Biochemist: Which surface of the target, bacteriohemerythrin, does this 90-residue minibinder cover?

The target sequence is: MELYVAGQLPEALLVGVPDIDQQHEEIFNRISLLKAQCLESGFAAVEGFADVLELFAQHFATEQMLAEEAAIDFGEHASIHQDTLRILYKALSDALAGDQDVYSLLRYAEYWFERHIGEDDRLFASALSAANGRHTSQQRRPLSSSFSAHA

The starting binder is: MISEEELKKELKEEFKEDFKSYMERNKKIFKGKEKELEKIFEDFLKNIDSEDIQKALLKIAEEDDSLLPFAVFLMVLFGRYMDRIEENRQ

Folding the sequences together gives this model.
Amino acid sequence: MELYVAGQLPEALLVGVPDIDQQHEEIFNRISLLKAQCLESGFAAVEGFADVLELFAQHFATEQMLAEEAAIDFGEHASIHQDTLRILYKALSDALAGDQDVYSLLRYAEYWFERHIGEDDRLFASALSAANGRHTSQQRRPLSSSFSAHA
Amino acid sequence: MISEEELKKELKEEFKEDFKSYMERNKKIFKGKEKELEKIFEDFLKNIDSEDIQKALLKIAEEDDSLLPFAVFLMVLFGRYMDRIEENRQ
């Protein structure tokens, strides 16, 4: 597994849909910042963890909406999202009560999200990319000038 | 300096002590469920390096909400595990 560098996703985590990649990057940037704050100050970042869960929920909602617009079957993917948020919200509840190691929860969420991207989001993004590519560029033929560049 | 395989063994031994402490602190909450939690914990350690471990964690409280705190305990152990391994790969 590759170490995340703040501000830029490694290529292995890019799924090729700009709006989705942007949300993925925002989430990892937030986790990276919070991890650094925990290590530097020794504080539990409970409010920060809540912010990460809010970003997850917004991202999952965006993917659900895109799947509906593209008529892509999202049932299993959505179930994974719901199961994950259920347990992470329990972890947040415990952290708000003072009973949890938030740094380790951020590490769990980071590892979960990385694997989720590589497995579920990559397949979903491939279907979206095919649909979006046809919508955004089908009237213009880019082949006349720019495509003829040789390797 | 230790190999990644030795670090994994040390972490699993640490987690066994963490589990014993957790069960003692929460013995009233989990009265009558000690064998069930012990089995879940043993499976966690056995499969902690599996690609499916996080899916398995999500299923722990699927039928019994009283196990949600234990699922979170294991999530924390998993987070520590991966953090220590990543640090060692430096």
């Amino acid at each position: 597994m590759e170490l995340y560098v703040a501000g830029q996703l490694p290529e292995a985590l890019l799924v090729g849909v700009p709006d989705i990649d942007q949300q993925h990057e925002e989430i990892f940037n937030r986790i990276s910042l919070l991890k650094a704050q925990c290590l530097e100050s020794g504080f539990a970042a409970v409010e920060g963890f809540a912010d990460v869960l809010e970003l997850f929920a917004q991202h999952f909602a965006t993917e659900q909406m895109l799947a509906e617009e593209a008529a892509i079957d999202f049932g299993e993917h959505a179930s994974i999202h719901q199961d994950t948020l259920r347990i992470l919200y329990k972890a947040l509840s415990d952290a708000l009560a003072g009973d949890q190691d938030v740094y380790s929860l951020l590490r769990y969420a980071e590892y979960w999200f990385e694997r989720h991207i590589g497995e579920d989001d990559r397949l979903f993004a491939s279907a979206l990319s095919a649909a979006n590519g046809r919508h955004t560029s089908q009237q213009r033929r880019p082949l006349s000038s720019s495509f003829s560049a040789h390797a | 300096m230790i190999s990644e395989e030795e670090l994994k063994k040390e972490l699993k031994e640490e987690f066994k002590e963490d589990f014993k402490s957790y069960m003692e602190r929460n013995k009233k909450i989990f009265k009558g469920k000690e064998k069930e939690l012990e089995k879940i914990f043993e499976d966690f350690l056995k499969n902690i390096d599996s690609e499916d471990i996080q899916k398995a964690l999500l299923k722990i409280a699927e039928e019994d909400d009283s196990l949600l705190p234990f699922a979170v305990f294991l999530m924390v152990l998993f987070g520590r595990y991966m953090d220590r391994i990543e640090e060692n790969r430096q």

Structural biologist: A mostly helical face, where target I87, L88, Y108, Y111 and W112 lie among charged residues such as D83, R86, K90 and R107. The binder covers it with helices 3 and 4. Every structure and binding change here is a computed prediction, not a measurement.

Biochemist: The first step pairs R80Y with E86I in helix 4. Binder R80 grazes target D101 and S104, while E86 touches target L3, salt-bridges R107 and hydrogen-bonds Y111. What do the edits do to binding?

Structural biologist: They are predicted to impair it severely, leaving no reliable placement for the binder. Losing the salt bridge may contribute, but this step cannot separate the edits.

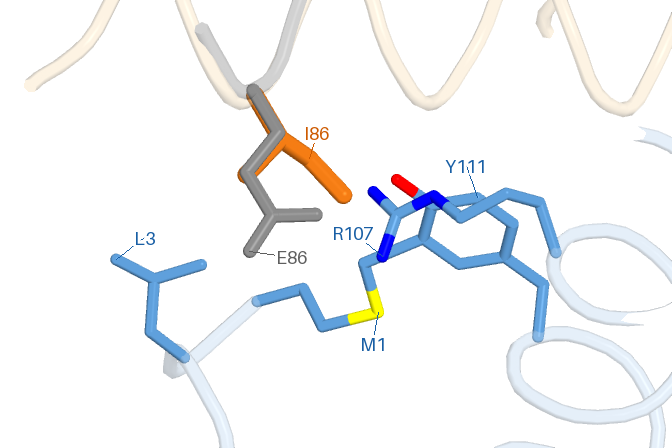
E86I overlaid on the earlier pose, with the old side chain gray, the new one orange, and target M1, L3, R107 and Y111 blue. These views use one predicted model apiece and draw its polar contacts as dashes; the discussion ignores those that don't recur across predictions.

Biochemist: Binder P69, in helix 4, rests against target K90. Is P69A, together with R80N at that lightly touching position, harmful or helpful?

Structural biologist: Very harmful, by prediction. The bound arrangement is too uncertain to show new contacts, and neither edit can be blamed alone.

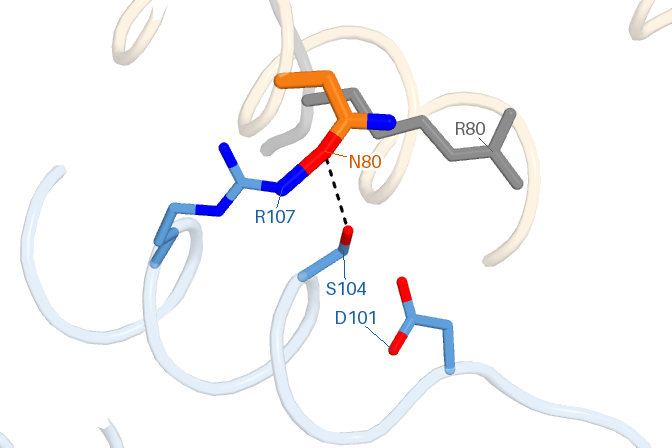
R80N beside target D101, S104 and R107.

Biochemist: Binder D83, in helix 4, hydrogen-bonds target Y103 and salt-bridges R107. Following D83Q, how does it compare with the reference, meaning the best design so far?

Structural biologist: It is predicted to bind worse. Glutamine keeps the bond to target Y103 but lets go of R107, suggesting that the negative charge matters here.

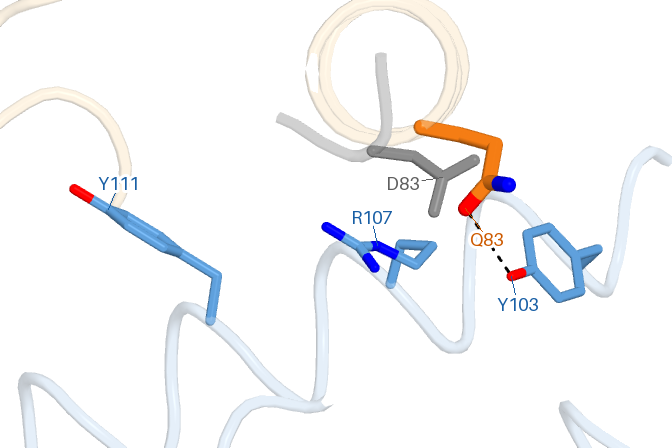
D83Q with target Y103, R107 and Y111.

Biochemist: Suppose the reference acquires E86I alone, replacing the glutamate that meets target L3, R107 and Y111. Which way would binding move?

Structural biologist: Downward, the model predicts. Isoleucine only brushes target R107, and probably suffers from offering neither a charge nor a side-chain hydrogen bond.

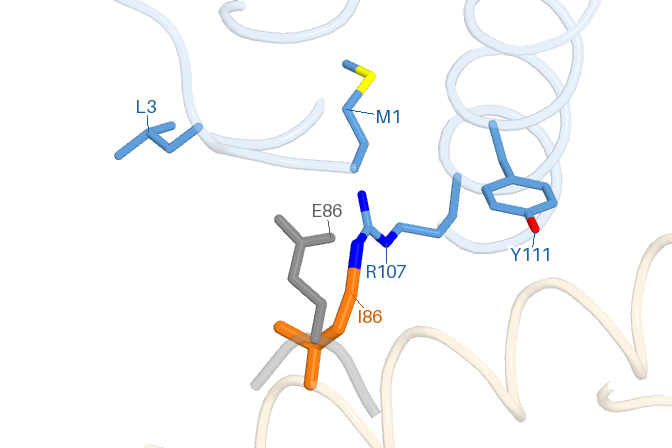
E86I with target M1, L3, R107 and Y111.

Biochemist: Binder L58, in helix 3, lies against target D83, T84 and I87. Would L58E hurt the grip?

Structural biologist: Yes, predicted binding weakens. Glutamate leaves that patch and hydrogen-bonds target W112. An acid presumably fits poorly beside the target's nonpolar I87 and acidic D83.

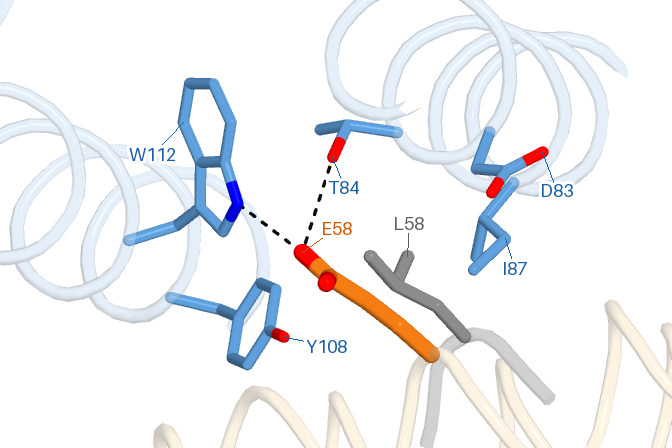
L58E among target D83, T84, I87, Y108 and W112.

Biochemist: Binder F41, in helix 2, has no lasting contact with the target. What does F41L do?

Structural biologist: It enhances predicted binding and becomes the reference. Leucine makes no steady contact either, but binder E51 and Q54 now engage target R115, and binder F78 meets target Y111, which loses its hydrogen bond to binder E86. The helices may settle differently, though direct contacts don't explain the gain.

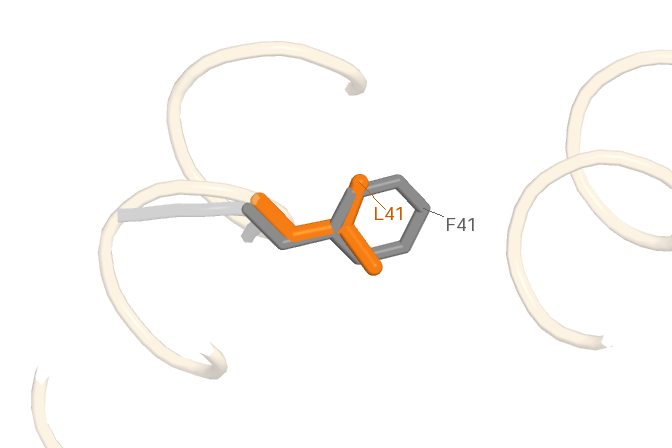
F41L, with no target residue near enough to draw.

Biochemist: Binder D65, in helix 4, salt-bridges target R86. Is D65N harmful or helpful?

Structural biologist: Very harmful in the model, which finds no trustworthy bound arrangement. Asparagine is nearly the same size but neutral, which points to the lost charge.

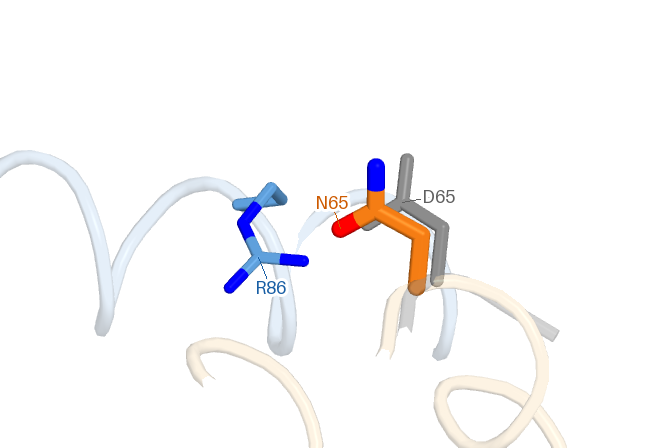
D65N overlaid on the earlier pose, beside target R86.

Biochemist: Following D65S, at that same partner of target R86, how does the binder compare?

Structural biologist: It is predicted to bind far worse than the reference, again without a dependable placement. Neither neutral polar replacement works, so hydrogen bonding alone seems no substitute for this salt bridge.

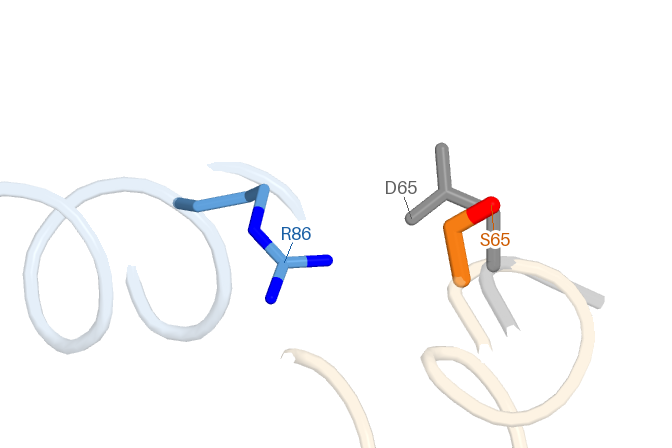
D65S overlaid on the earlier pose, beside target R86.

Biochemist: Binder E62, in helix 3, sits near target D83. If the reference acquires E62K, which way does binding move?

Structural biologist: Upward, by prediction, and the edit is kept. Lysine salt-bridges target D83 and hydrogen-bonds S79, probably turning repulsion between acids into attraction.

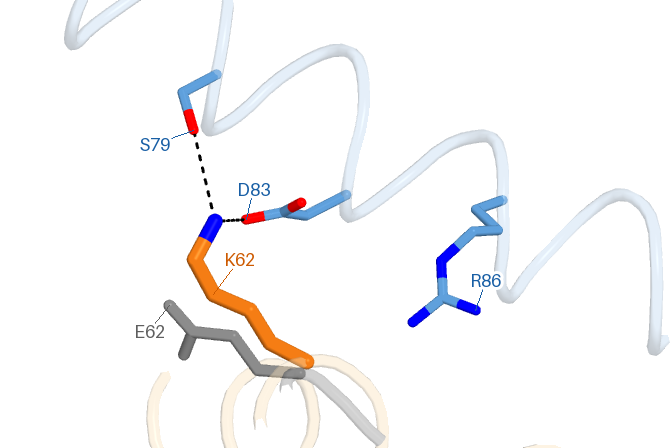
E62K with target S79, D83 and R86.

Biochemist: Binder L58 now rests on target D83 and T84. Would L58W hurt the grip?

Structural biologist: Yes, modelled binding falls sharply. Tryptophan reaches target I80, T84, I87 and W112, but binder I53, Q54 and K55 lose contacts with target Y111, R115 and E119, respectively. The bulky ring may push helix 3 out of place.

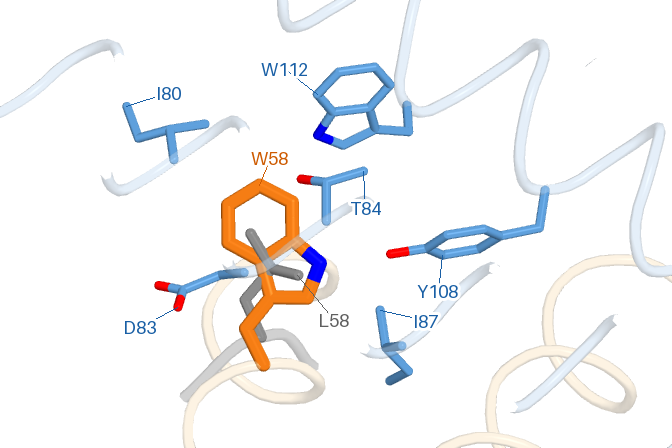
L58W among target I80, D83, T84, I87, Y108 and W112.

Biochemist: Binder A61, in helix 3, touches target I87 and hydrogen-bonds R86 through its backbone. Binder V76, in helix 4, contacts target Q100 and L105. What do A61K and V76A do together?

Structural biologist: They impair predicted binding. Lysine pairs with target D83 but approaches the positive R86, alanine makes only faint contact, and binder K62 loses its bond to target S79. Either charge crowding or lost packing could be responsible.

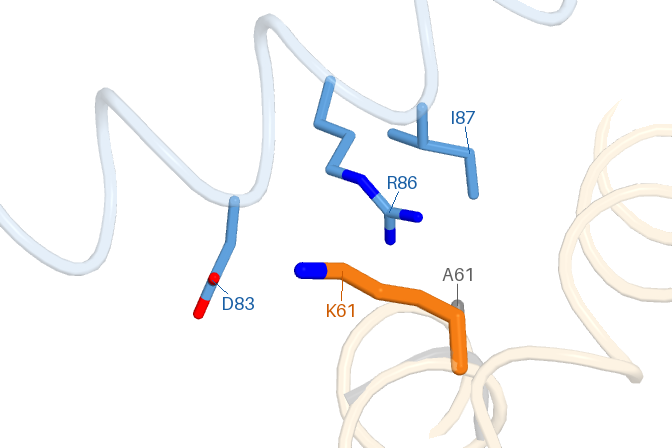
A61K with target D83, R86 and I87.

Biochemist: Binder M75, in helix 4, nestles among target I87, L88, L105 and Y108. Is M75N harmful or helpful?

Structural biologist: The prediction is very harmful, with no clear docking position. A short polar amide probably cannot fill this hydrophobic patch, and is costly to remove from water.

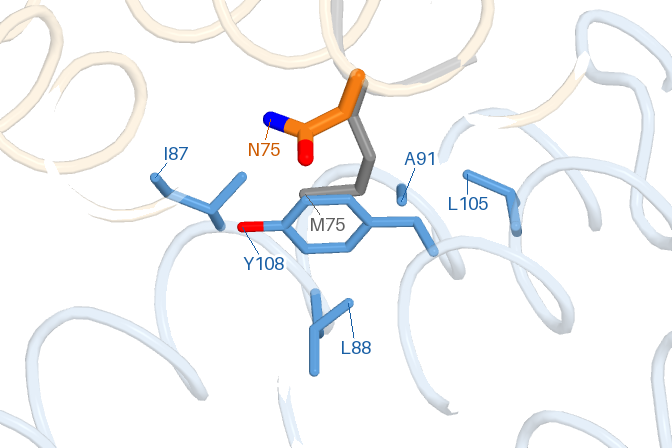
M75N overlaid on the earlier pose, with target I87, L88, A91, L105 and Y108.

Biochemist: Binder V72, in helix 4, touches target K90 and A91, while binder A61 meets target R86 and I87. Following A61S and V72L, how does binding compare?

Structural biologist: It is predicted to be comparable, so the reference stays. Leucine additionally reaches target I87 and L105, while serine keeps the backbone bond but leaves I87. Binder E51 also loses its salt bridge to target R115, so gains and losses may cancel.

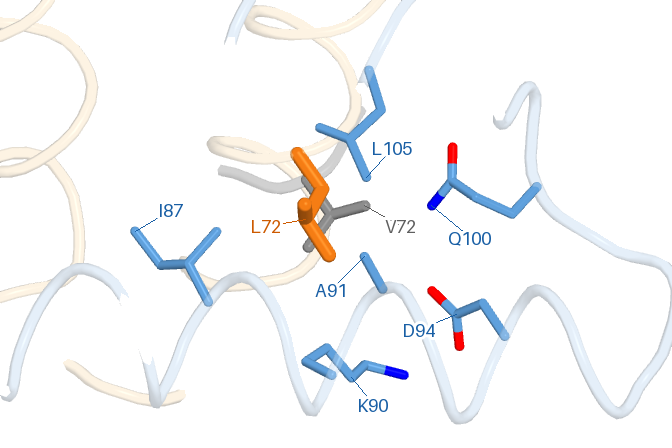
V72L among target I87, K90, A91, D94, Q100 and L105.

Biochemist: Binder Q54, in helix 3, lies against target Y108, Y111, W112 and R115, and binder P69 against target K90. With Q54G and P69D, where would binding go?

Structural biologist: Upward in the model, and both edits join the reference. Aspartate salt-bridges target K90, despite the nearby acidic D94. Glycine hardly touches the aromatic rings, but binder D52 replaces E51 as the partner of target R115, and the backbone of binder I53 bonds to target Y111. The new charge pair, a closer fit, or both could explain it.

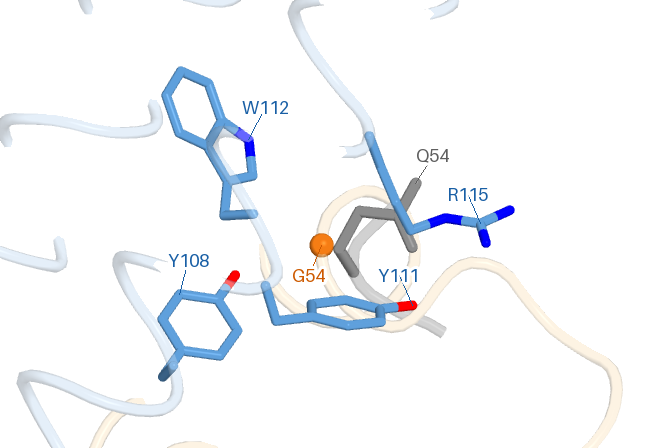
Q54G with target Y108, Y111, W112 and R115.

Biochemist: Binder R80 still skims target D101 and S104. Would R80Y alone hurt the grip?

Structural biologist: No, predicted binding holds about steady, and the edit is not kept. Tyrosine just grazes target S104, so this position seems to contribute little in the current reference.

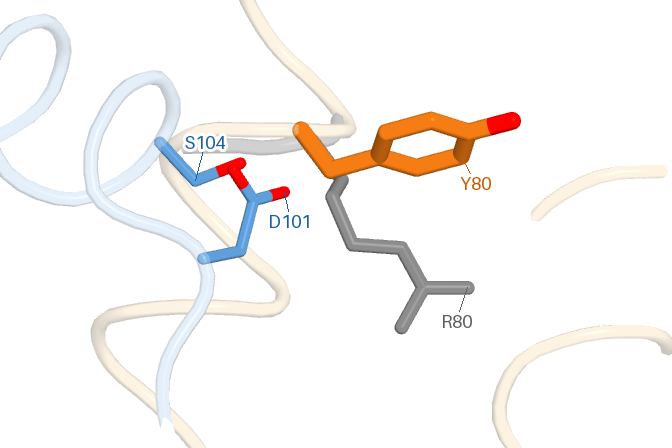
R80Y near target D101 and S104.

Biochemist: In helix 3, binder I53 contacts target Y111, and binder L57 leans on target Y108. What do I53T and L57F do?

Structural biologist: They leave computed binding roughly unchanged, so the reference stands. Phenylalanine still meets target Y108, while threonine loses Y111. New contacts, including a salt bridge from binder K55 to target D120, may compensate.

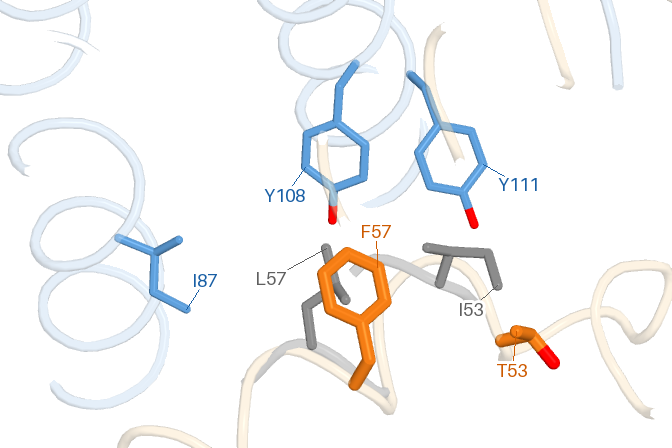
L57F and I53T with target I87, Y108 and Y111.

Biochemist: Binder V72 sits on target K90 and A91, and binder G79, also in helix 4, scarcely reaches target S104 and R107. Is V72E with G79W harmful or helpful?

Structural biologist: Strongly harmful, as modelled. Glutamate pairs with target K90 but nears D94, and tryptophan presses against target R107, Y108 and Y111. Meanwhile binder D52 and K62 lose their salt bridges. Added bulk or charge may shift the binder, though neither edit is isolated.

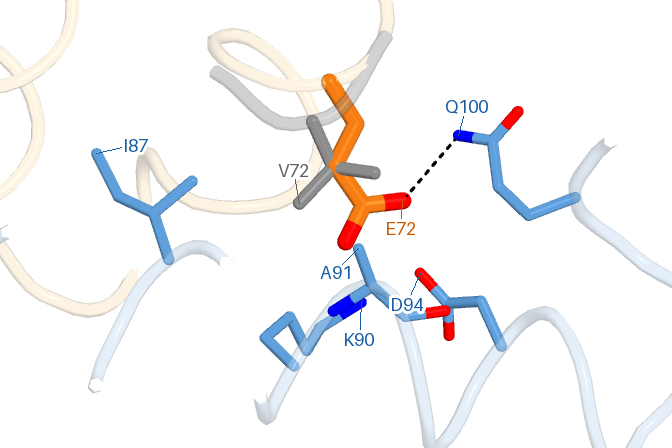
V72E among target I87, K90, A91, D94 and Q100.

Biochemist: Binder D52, in a loop, salt-bridges target R115 close to E119. Following D52Y, how does the binder compare?

Structural biologist: It is expected to bind worse than the reference. Tyrosine merely brushes target E119, and binder I53 loses its backbone bond to target Y111. The salt bridge apparently outweighs any relief from separating the acids.

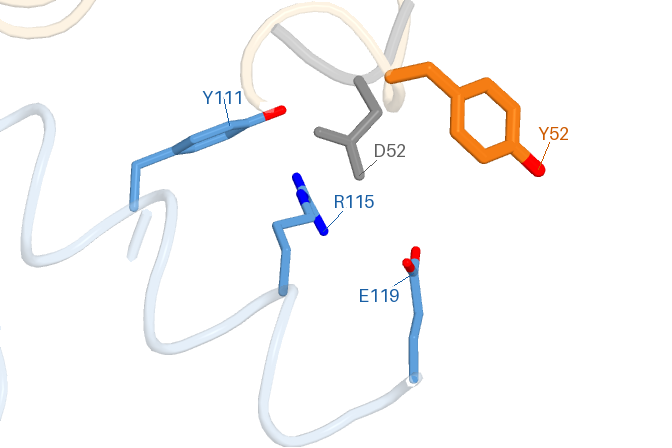
D52Y with target Y111, R115 and E119.

Biochemist: Which design comes out best overall?

Structural biologist: The one carrying F41L, Q54G, E62K and P69D. It is predicted to bind far better than the start, with a confidently modelled interface.

Its sequence is: MISEEELKKELKEEFKEDFKSYMERNKKIFKGKEKELEKILEDFLKNIDSEDIGKALLKIAKEDDSLLDFAVFLMVLFGRYMDRIEENRQ

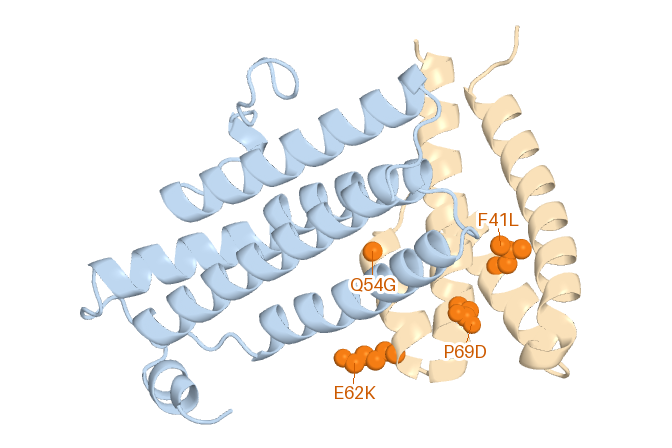
The whole final complex, with the target pale blue, the binder pale orange, and side chains that differ from the start as orange spheres.

Biochemist: So what does this target want from a binder?

Structural biologist: The predictions favor a nonpolar center of moderately sized side chains. Binder M75 sits among target I87, L88, L105 and Y108, supported by binder L57, L58, L68 and V72, while binder F78 and M82 cover target Y111.

Around that center they favor complementary charges: binder acids at 52, 65 and 86 facing target R115, R86 and R107, respectively, and a lysine at 62 facing target D83. Binder position 83 does better as aspartate than glutamine. Glycine at 54 and aspartate at 69 are supported only as a pair, and leucine at 41 appears to help indirectly.

They argue against neutralizing the binder's acids, especially D65, putting a short polar residue at 75, or placing an acid or a large ring at 58. Extra local contact can come with weaker predicted binding when salt bridges elsewhere are lost.